A proline on one of the target's helices is the landmark of this site, with three side chains of the starting binder gathered around it. The target is methylmalonyl-CoA epimerase from the Bacteroidota/Chlorobiota group, and its partner is a 92-residue minibinder. All structures and binding effects here are computed, not measured.

Target sequence: MIRLEHIGIAVRDARAVATLYEQLLGHGPYKAETVEREGVRTHFIQAGTAKLELLEALGPDSPVAKYLERRGEGLHHLAFEVDDIHAEMQRLRDLGFTPLSDEPRPGADGKLIFFLHPKQTHGVLVEFCQSVDAGS

Starting binder: GSSGLISAAGVRFVLMAYPDDPEAVRRLAEILEEALKDEDLEELRRRARRRMREYARRDPDARPMAYLVERMESREEFEFMVEYVRGFLEFY

In silico complex, binder last:
Amino acid sequence: MIRLEHIGIAVRDARAVATLYEQLLGHGPYKAETVEREGVRTHFIQAGTAKLELLEALGPDSPVAKYLERRGEGLHHLAFEVDDIHAEMQRLRDLGFTPLSDEPRPGADGKLIFFLHPKQTHGVLVEFCQSVDAGS
Amino acid sequence: GSSGLISAAGVRFVLMAYPDDPEAVRRLAEILEEALKDEDLEELRRRARRRMREYARRDPDARPMAYLVERMESREEFEFMVEYVRGFLEFY
Repeated sequence: MIRLEHIGIAVRDARAVATLYEQLLGHGPYKAETVEREGVRTHFIQAGTAKLELLEALGPDSPVAKYLERRGEGLHHLAFEVDDIHAEMQRLRDLGFTPLSDEPRPGADGKLIFFLHPKQTHGVLVEFCQSVDAGS
Repeated sequence: GSSGLISAAGVRFVLMAYPDDPEAVRRLAEILEEALKDEDLEELRRRARRRMREYARRDPDARPMAYLVERMESREEFEFMVEYVRGFLEFY
């Protein structure tokens, strides 16, 4: 099964945008995660069975700050959760897609992830993810 | 296990704005590949950081790449970044 897991949104001011989504959805972020090595703070908002991730730069030299300068605020990536990420990566390779890594890698929120190149997806960064389950 | 898990360097690169400037991306690859010729990790890190800072002074659009390189710690992180960069270059 493949389902939408989250939508990443690049934002200049996460508090202002969180206030907007609180007005639109009736609730705001339920957590935030800061990853200094990536220069990003992510705010998570529940949207049905999926999430919105507001991506905020930690400083002017962070990669998200550069994204905002070139592309502006808005949709950054879509993420699909799959049951077997290794099988999915192979299936996509067989269809002619080129994942950006040779194998799934650790990502945020306890997941394995990989991305497809946006040149093959009409300029949309597409992520595939799988929750890491320690056998429970 | 954890043995096949690599640092978040690839995720940071993707978050940098899906590089769409092939000249800057090629320059990053060249700098990292040259630095990887050093067997000593500290020398690799120093050269990669120095070369990226010098490039970013001439081209401010390279500052996010310098930010990432400054925070890369292991040889595996540098090798992984080259893999991502070369993957992007295949579409140019």

That proline is target P63. Each mutant is built on and compared with the reference, the best design so far, which is initially the starting binder. Substitutions are always in the binder.

## Mutant 1

Y to M at position 18 comes with Y to S at position 67. Binder Y18 has no stable contact, while binder Y67 hydrogen-bonds to the target's E36 backbone and lies against its G39, D61, S62 and P63. Predicted affinity probably stays level with the reference.

Serine only grazes target D61, but M18 makes a backbone hydrogen bond to target R70, and binder A8, G10 and V11 find new contacts. These gains may offset the lost ring.

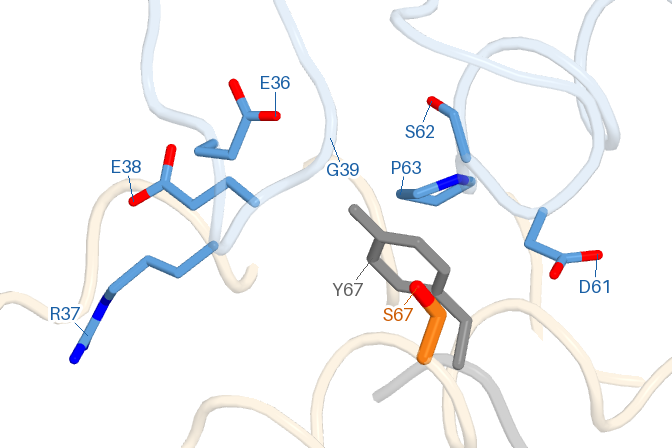
Y to S at position 67 near target E36, G39 and P63, with the old side chain gray, the new one orange and target residues blue. Throughout, dashed lines are the polar contacts of just the one model drawn; the text goes by what most predictions agree on, which may be fewer bonds.

## Mutant 2

The same tyrosines change again: Y to T at position 18, and Y to L at position 67, beside target G39 and P63. The predicted result is a setback.

No reliable bound arrangement emerges. Leucine may be a poor stand-in for a flat ring, though threonine could also be responsible.

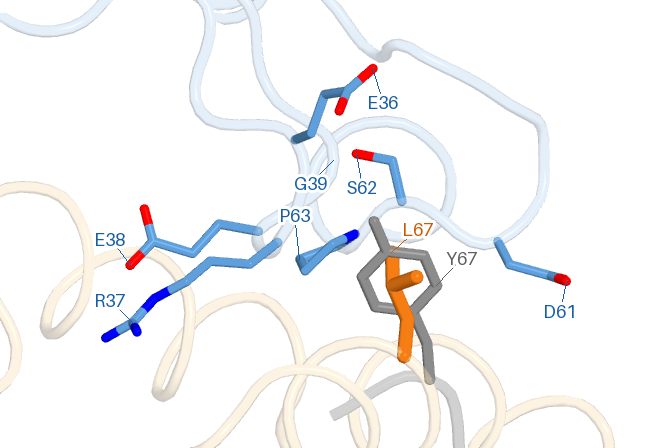
Y to L at position 67, near target E36, G39 and P63.

## Mutant 3

R to Y at position 12 and V to T at position 14 replace first-helix residues with no consistent target contact. Modelled binding is essentially unaffected.

The binder shifts, setting Y12 against target P118 and L125, with T14 brushing target P63. Binder Y92 leaves target K119, so this looks like an even trade.

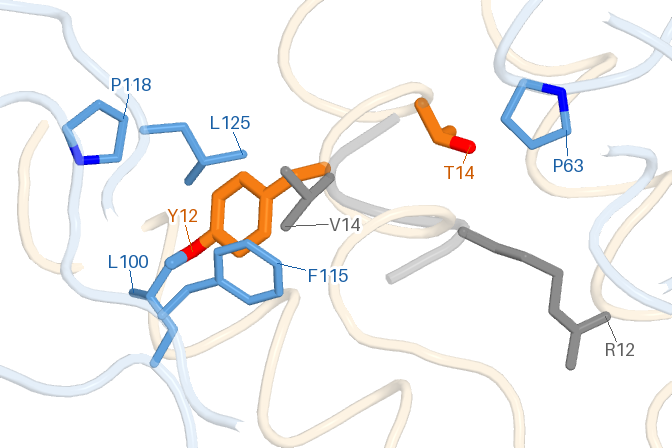
R to Y at position 12 and V to T at position 14 near target P63, P118 and L125, with the old binder overlaid on the new pose.

## Mutant 4

L to E at position 5 alters a loop residue resting on target P106, and A to P at position 17 alters a helical one skimming target Y67 and R71. This binder is expected to bind less avidly than the reference.

Its placement is uncertain. Proline may disrupt the helix, and glutamate may be ill suited to a nonpolar contact.

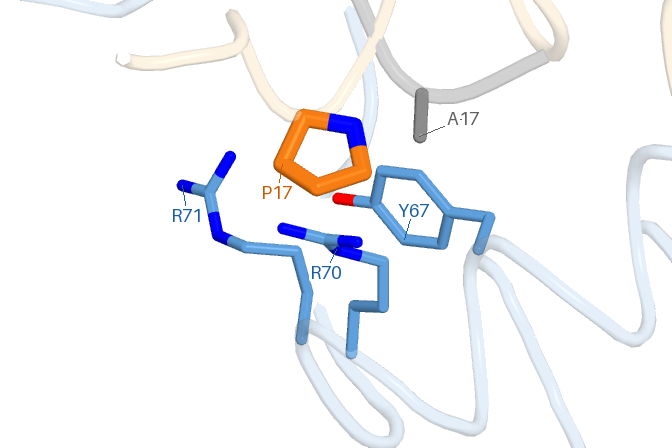
A to P at position 17, near target Y67, R70 and R71.

## Mutant 5

M to A at position 16 shortens a side chain just reaching target Y67, while Y to R at position 67 replaces the ring over target G39 and P63. Predicted affinity probably sinks below the reference.

With no dependable model of the complex, lost nonpolar packing is only a guess at the cause.

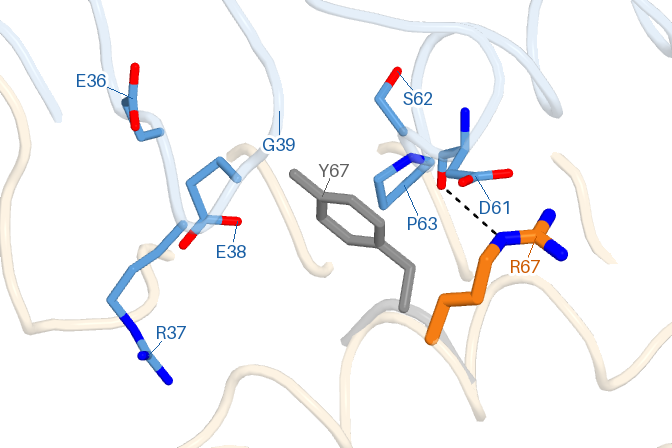
Y to R at position 67, near target E36, D61 and P63.

## Mutant 6

P to L at position 64 is paired with E to F at position 77. The proline, in the fourth helix, contacts target P63 and K66; the glutamate, in the fifth, forms a salt bridge with target R37. The prediction is a step backward.

The binder cannot be placed reliably. Leucine might fit poorly where the compact proline sits, but the two effects cannot be separated.

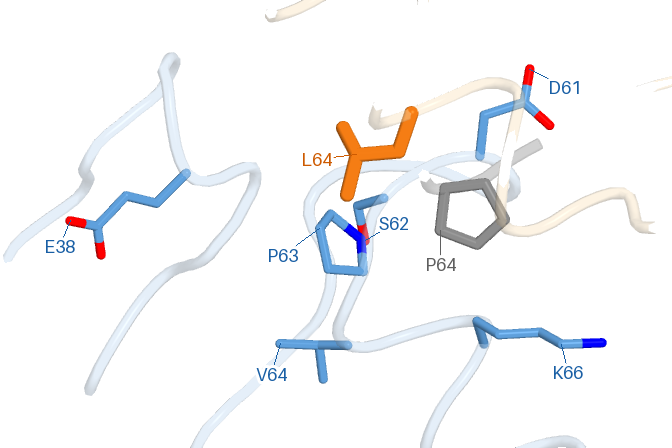
P to L at position 64 near target P63 and K66, with the mutant overlaid on the earlier pose.

## Mutant 7

A to W at position 17, lightly touching target Y67 and R71, accompanies Y to S at position 67, over target G39 and P63. Computed binding is worse.

No convincing pose is found. The same serine is tolerated in mutant 1, so either tryptophan crowds the interface or, perhaps, serine needs compensation that is missing here.

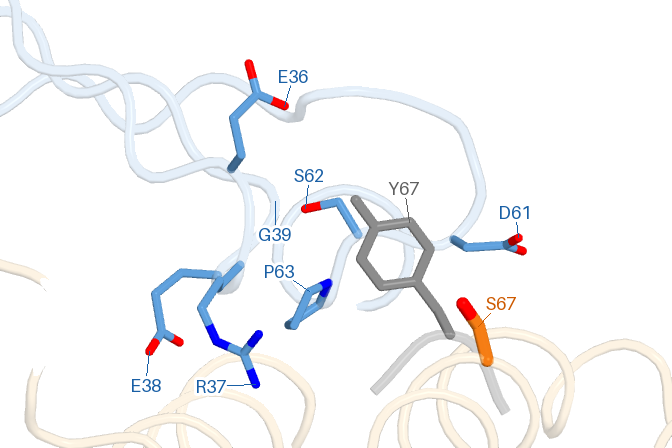
Y to S at position 67, near target E36, G39 and P63.

## Mutant 8

V to F at position 14 and Y to F at position 18 change two first-helix residues without lasting target contacts. The mutant is expected to bind about as avidly as the reference.

F14 only brushes target P63 and F18 finds no steady partner, so neither seems to bury much surface.

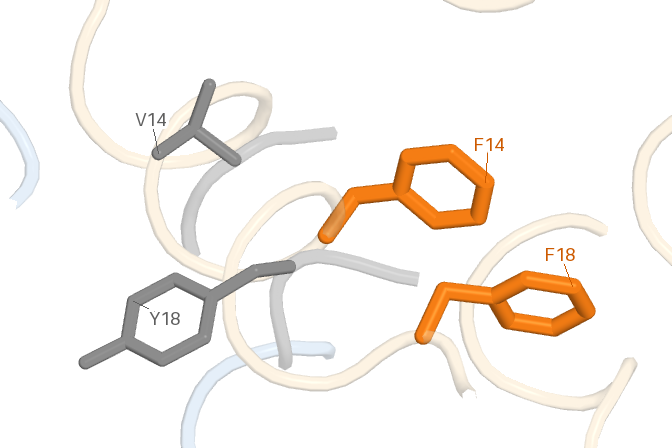
V to F at position 14 and Y to F at position 18, with the old binder overlaid on the new pose and no target residue close enough to draw.

## Mutant 9

Y to F at position 67 removes the hydroxyl near target E36. E to K at position 83 reverses a fifth-helix charge that pairs with target R105 but also sits by target D102. Predicted affinity probably holds level.

F67 keeps the ring's packing without the hydrogen bond. K83 hardly reaches the target, but binder E76 takes over the R105 salt bridge, which may cover the loss.

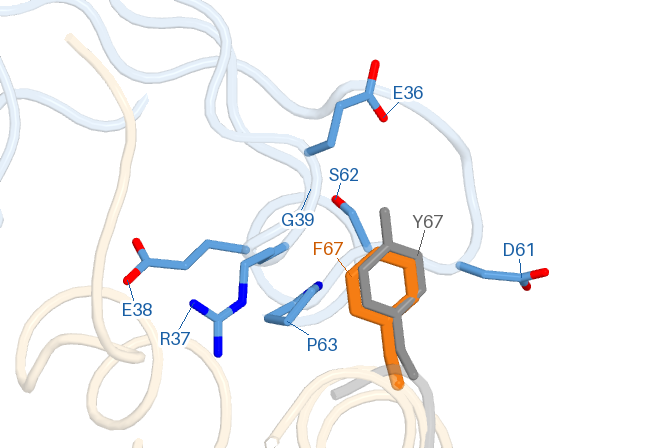
Y to F at position 67, near target E38, G39 and P63.

## Mutant 10

L to V at position 15 changes a residue with no regular partner, and A to V at position 17 one that skims target Y67 and R71. The computed change is neutral.

V17 gains a backbone hydrogen bond to target R70, and binder D20 a salt bridge to target K119. The contacts don't explain why no benefit follows.

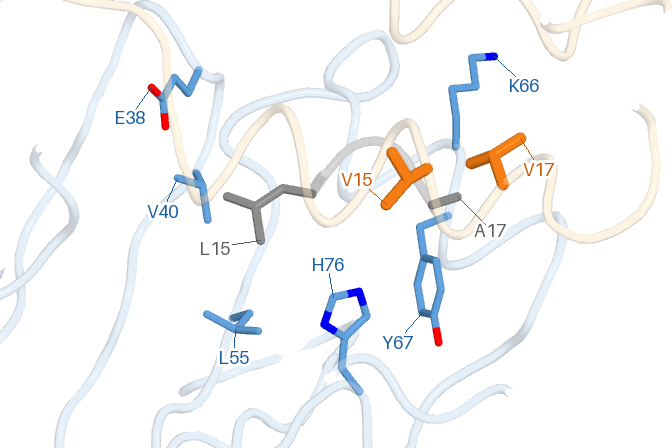
L to V at position 15 and A to V at position 17, with target L55, K66, Y67 and H76.

## Mutant 11

Y to Q at position 67 and Y to Q at position 84 remove two rings, one against target G39 and P63, the other against target L100 and S101. Modelled binding is worse.

The complex has no trustworthy geometry. Flexible, polar glutamines plausibly fail to replace the aromatic packing.

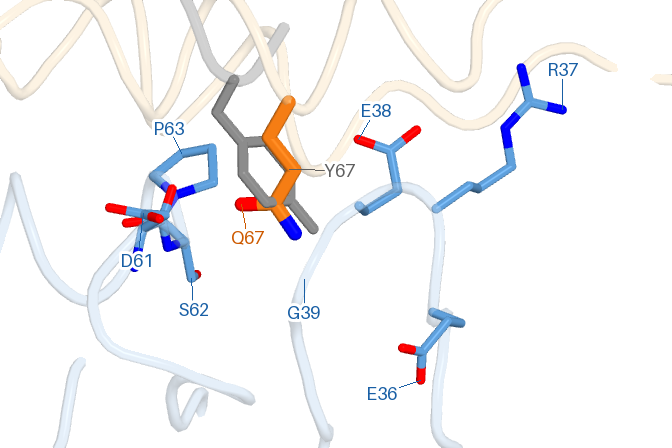
Y to Q at position 67, near target E36, G39 and P63.

## Mutant 12

P to L at position 19 changes a loop residue with no settled contact. F to L at position 91 changes a fifth-helix residue lying against target T98, H117 and Q120. This binder is predicted to bind far more avidly and becomes the reference, carrying both leucines forward.

L19 reaches target P118, L91 retains target H117 and Q120, and binder M16 meets target H76. New nonpolar contact and a loop freed from proline's constraint may explain the gain, but neither substitution is tested alone.

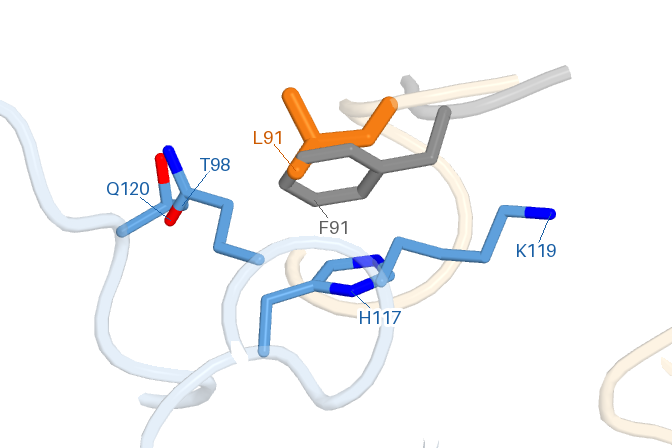
F to L at position 91, near target T98, H117, K119 and Q120.

## Mutant 13

Y to R at position 18 comes with D to S at position 20. In the new reference, Y18 rests on target K66 and R70, and D20 grazes target R71. Predicted affinity probably falls far below the reference.

R18 puts a positive charge beside target R70, S20 has no stable partner, and binder M16 and A17 each lose packing. Repulsion may be loosening the first helix.

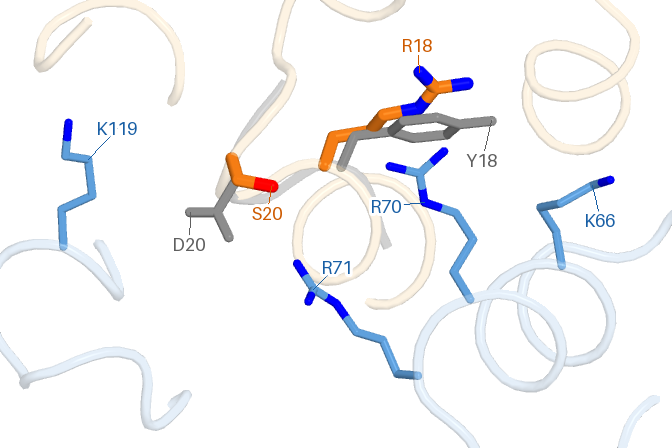
Y to R at position 18 and D to S at position 20, near target K66, R70, R71 and K119.

## Mutant 14

Y to F at position 18, against target K66 and R70, joins Y to A at position 67, against target E36, G39, D61 and P63. The prediction is a large setback.

F18 keeps its packing, whereas A67 scarcely reaches target D61. Losing the ring at 67 is the likelier cause, with less compensation than in mutant 1.

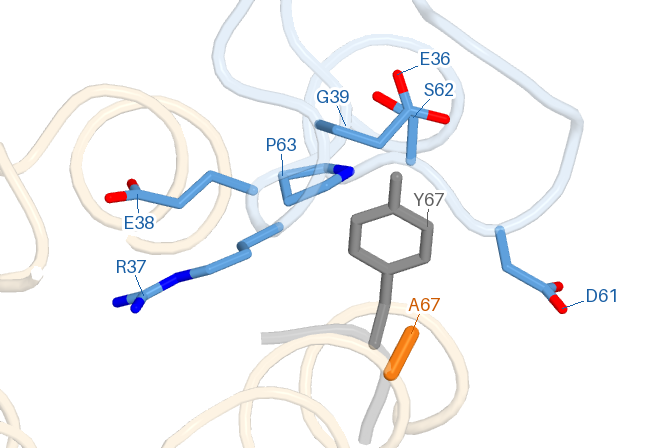
Y to A at position 67, near target E36, G39, D61 and P63.

## Mutant 15

V to L at position 14 enlarges a side chain now touching target P63, and E to W at position 77 replaces the salt-bridge partner of target R37. Computed binding is better, and both substitutions enter the reference.

L14 stays on target P63, W77 lies along target R37 and E38, and binder A8 and A9 gain contacts. Charged side chains have nonpolar stems that an indole can cover, which may help here, though leucine could equally contribute.

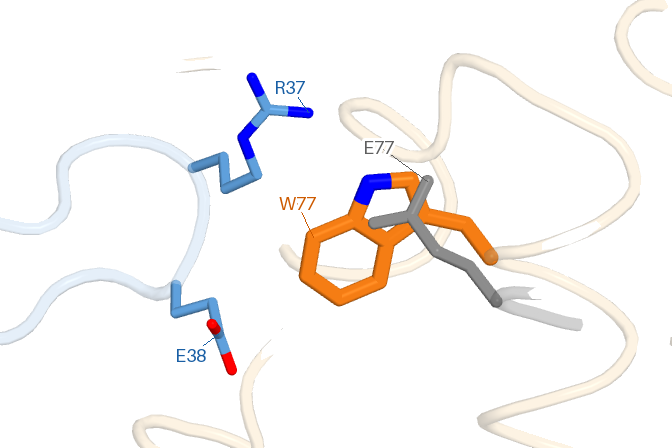
E to W at position 77, beside target R37 and E38.

## Mutant 16

V to I at position 11 extends a residue grazing target E38, while Y to F at position 67 alters the residue hydrogen-bonded to target E36. Expected binding is about as avid as the reference's.

I11 remains peripheral, and F67 covers target E38, G39, D61 and P63. As in mutant 9, the hydroxyl appears dispensable.

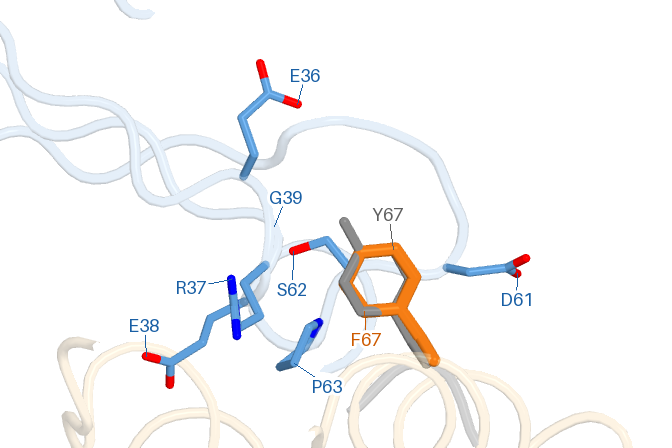
Y to F at position 67, near target E38, G39, D61 and P63.

## Mutant 17

I to V at position 6 trims a loop residue brushing target P106. L to M at position 91 replaces one that contacts target T98, H117 and Q120 and makes a backbone hydrogen bond to target K119. Predicted affinity probably drops below the reference.

V6 stays marginal. M91 touches target H117, K119 and Q120 but loses T98 and the hydrogen bond, and binder E73 loses its salt bridge to target R37. Branched leucine may fit this patch better.

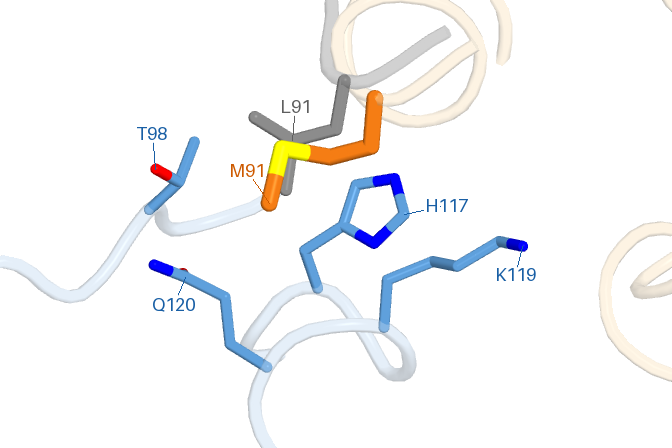
L to M at position 91, near target T98, H117, K119 and Q120.

## Mutant 18

L to A at position 14 shrinks the side chain on target P63, and R to M at position 71 changes a fourth-helix residue against target R37. The computed result is a major loss.

M71 still meets target R37, but A14 hardly reaches target P63, and binder A8, A9 and R12 lose packing. This suggests that L14 helps seat the first helix, although the lost arginine may matter too.

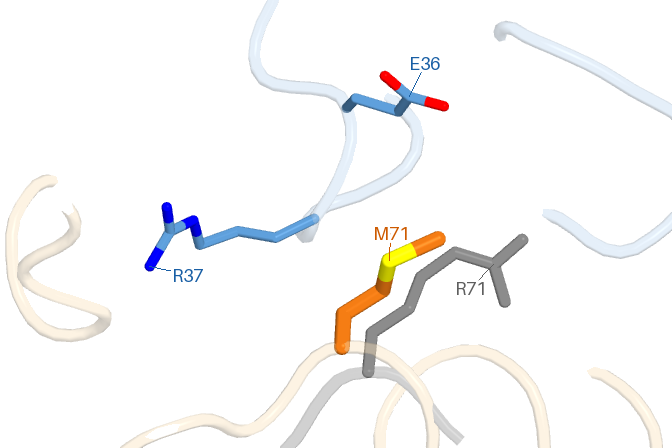
R to M at position 71, near target E36 and R37.

## What this target wants

The best design overall is mutant 15, predicted to bind far better than the start. It carries V to L at position 14, P to L at position 19, E to W at position 77 and F to L at position 91.

Final binder: GSSGLISAAGVRFLLMAYLDDPEAVRRLAEILEEALKDEDLEELRRRARRRMREYARRDPDARPMAYLVERMESREWFEFMVEYVRGFLELY

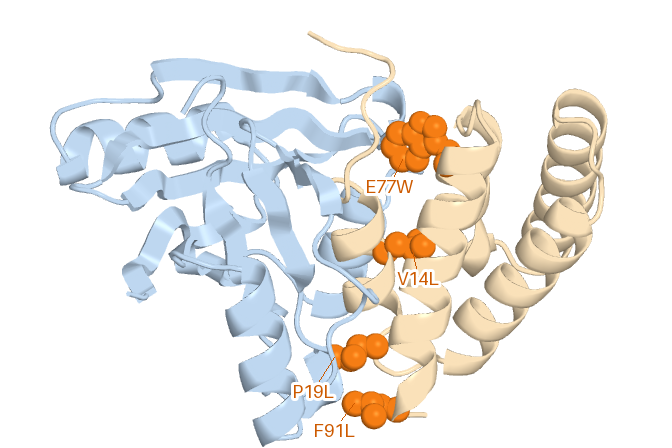
The whole final complex, with the target pale blue, the binder pale orange and side chains that differ from the start as orange spheres.

The predictions favor nonpolar cover around target P63, supplied by binder F13, L14, P64 and L68. They also favor leucines at 19 and 91, against the target stretch from H117 to Q120, and tryptophan at 77 along target R37 and E38, though these substitutions were only tested in pairs. Position 67 is safest as tyrosine or phenylalanine, and tyrosine at 18 suits target K66 and R70.

In the final model, binder R12 and E83 form salt bridges with target E127 and R105 respectively, binder M16 lies among target Y67, H76 and P118, and binder Y84 covers target L100 and F115. Their individual worth is less certain.

The predictions argue against a positive charge at 18, proline or tryptophan at 17, alanine at 14, methionine at 91, and removing the ring at 67 without gaining contacts elsewhere.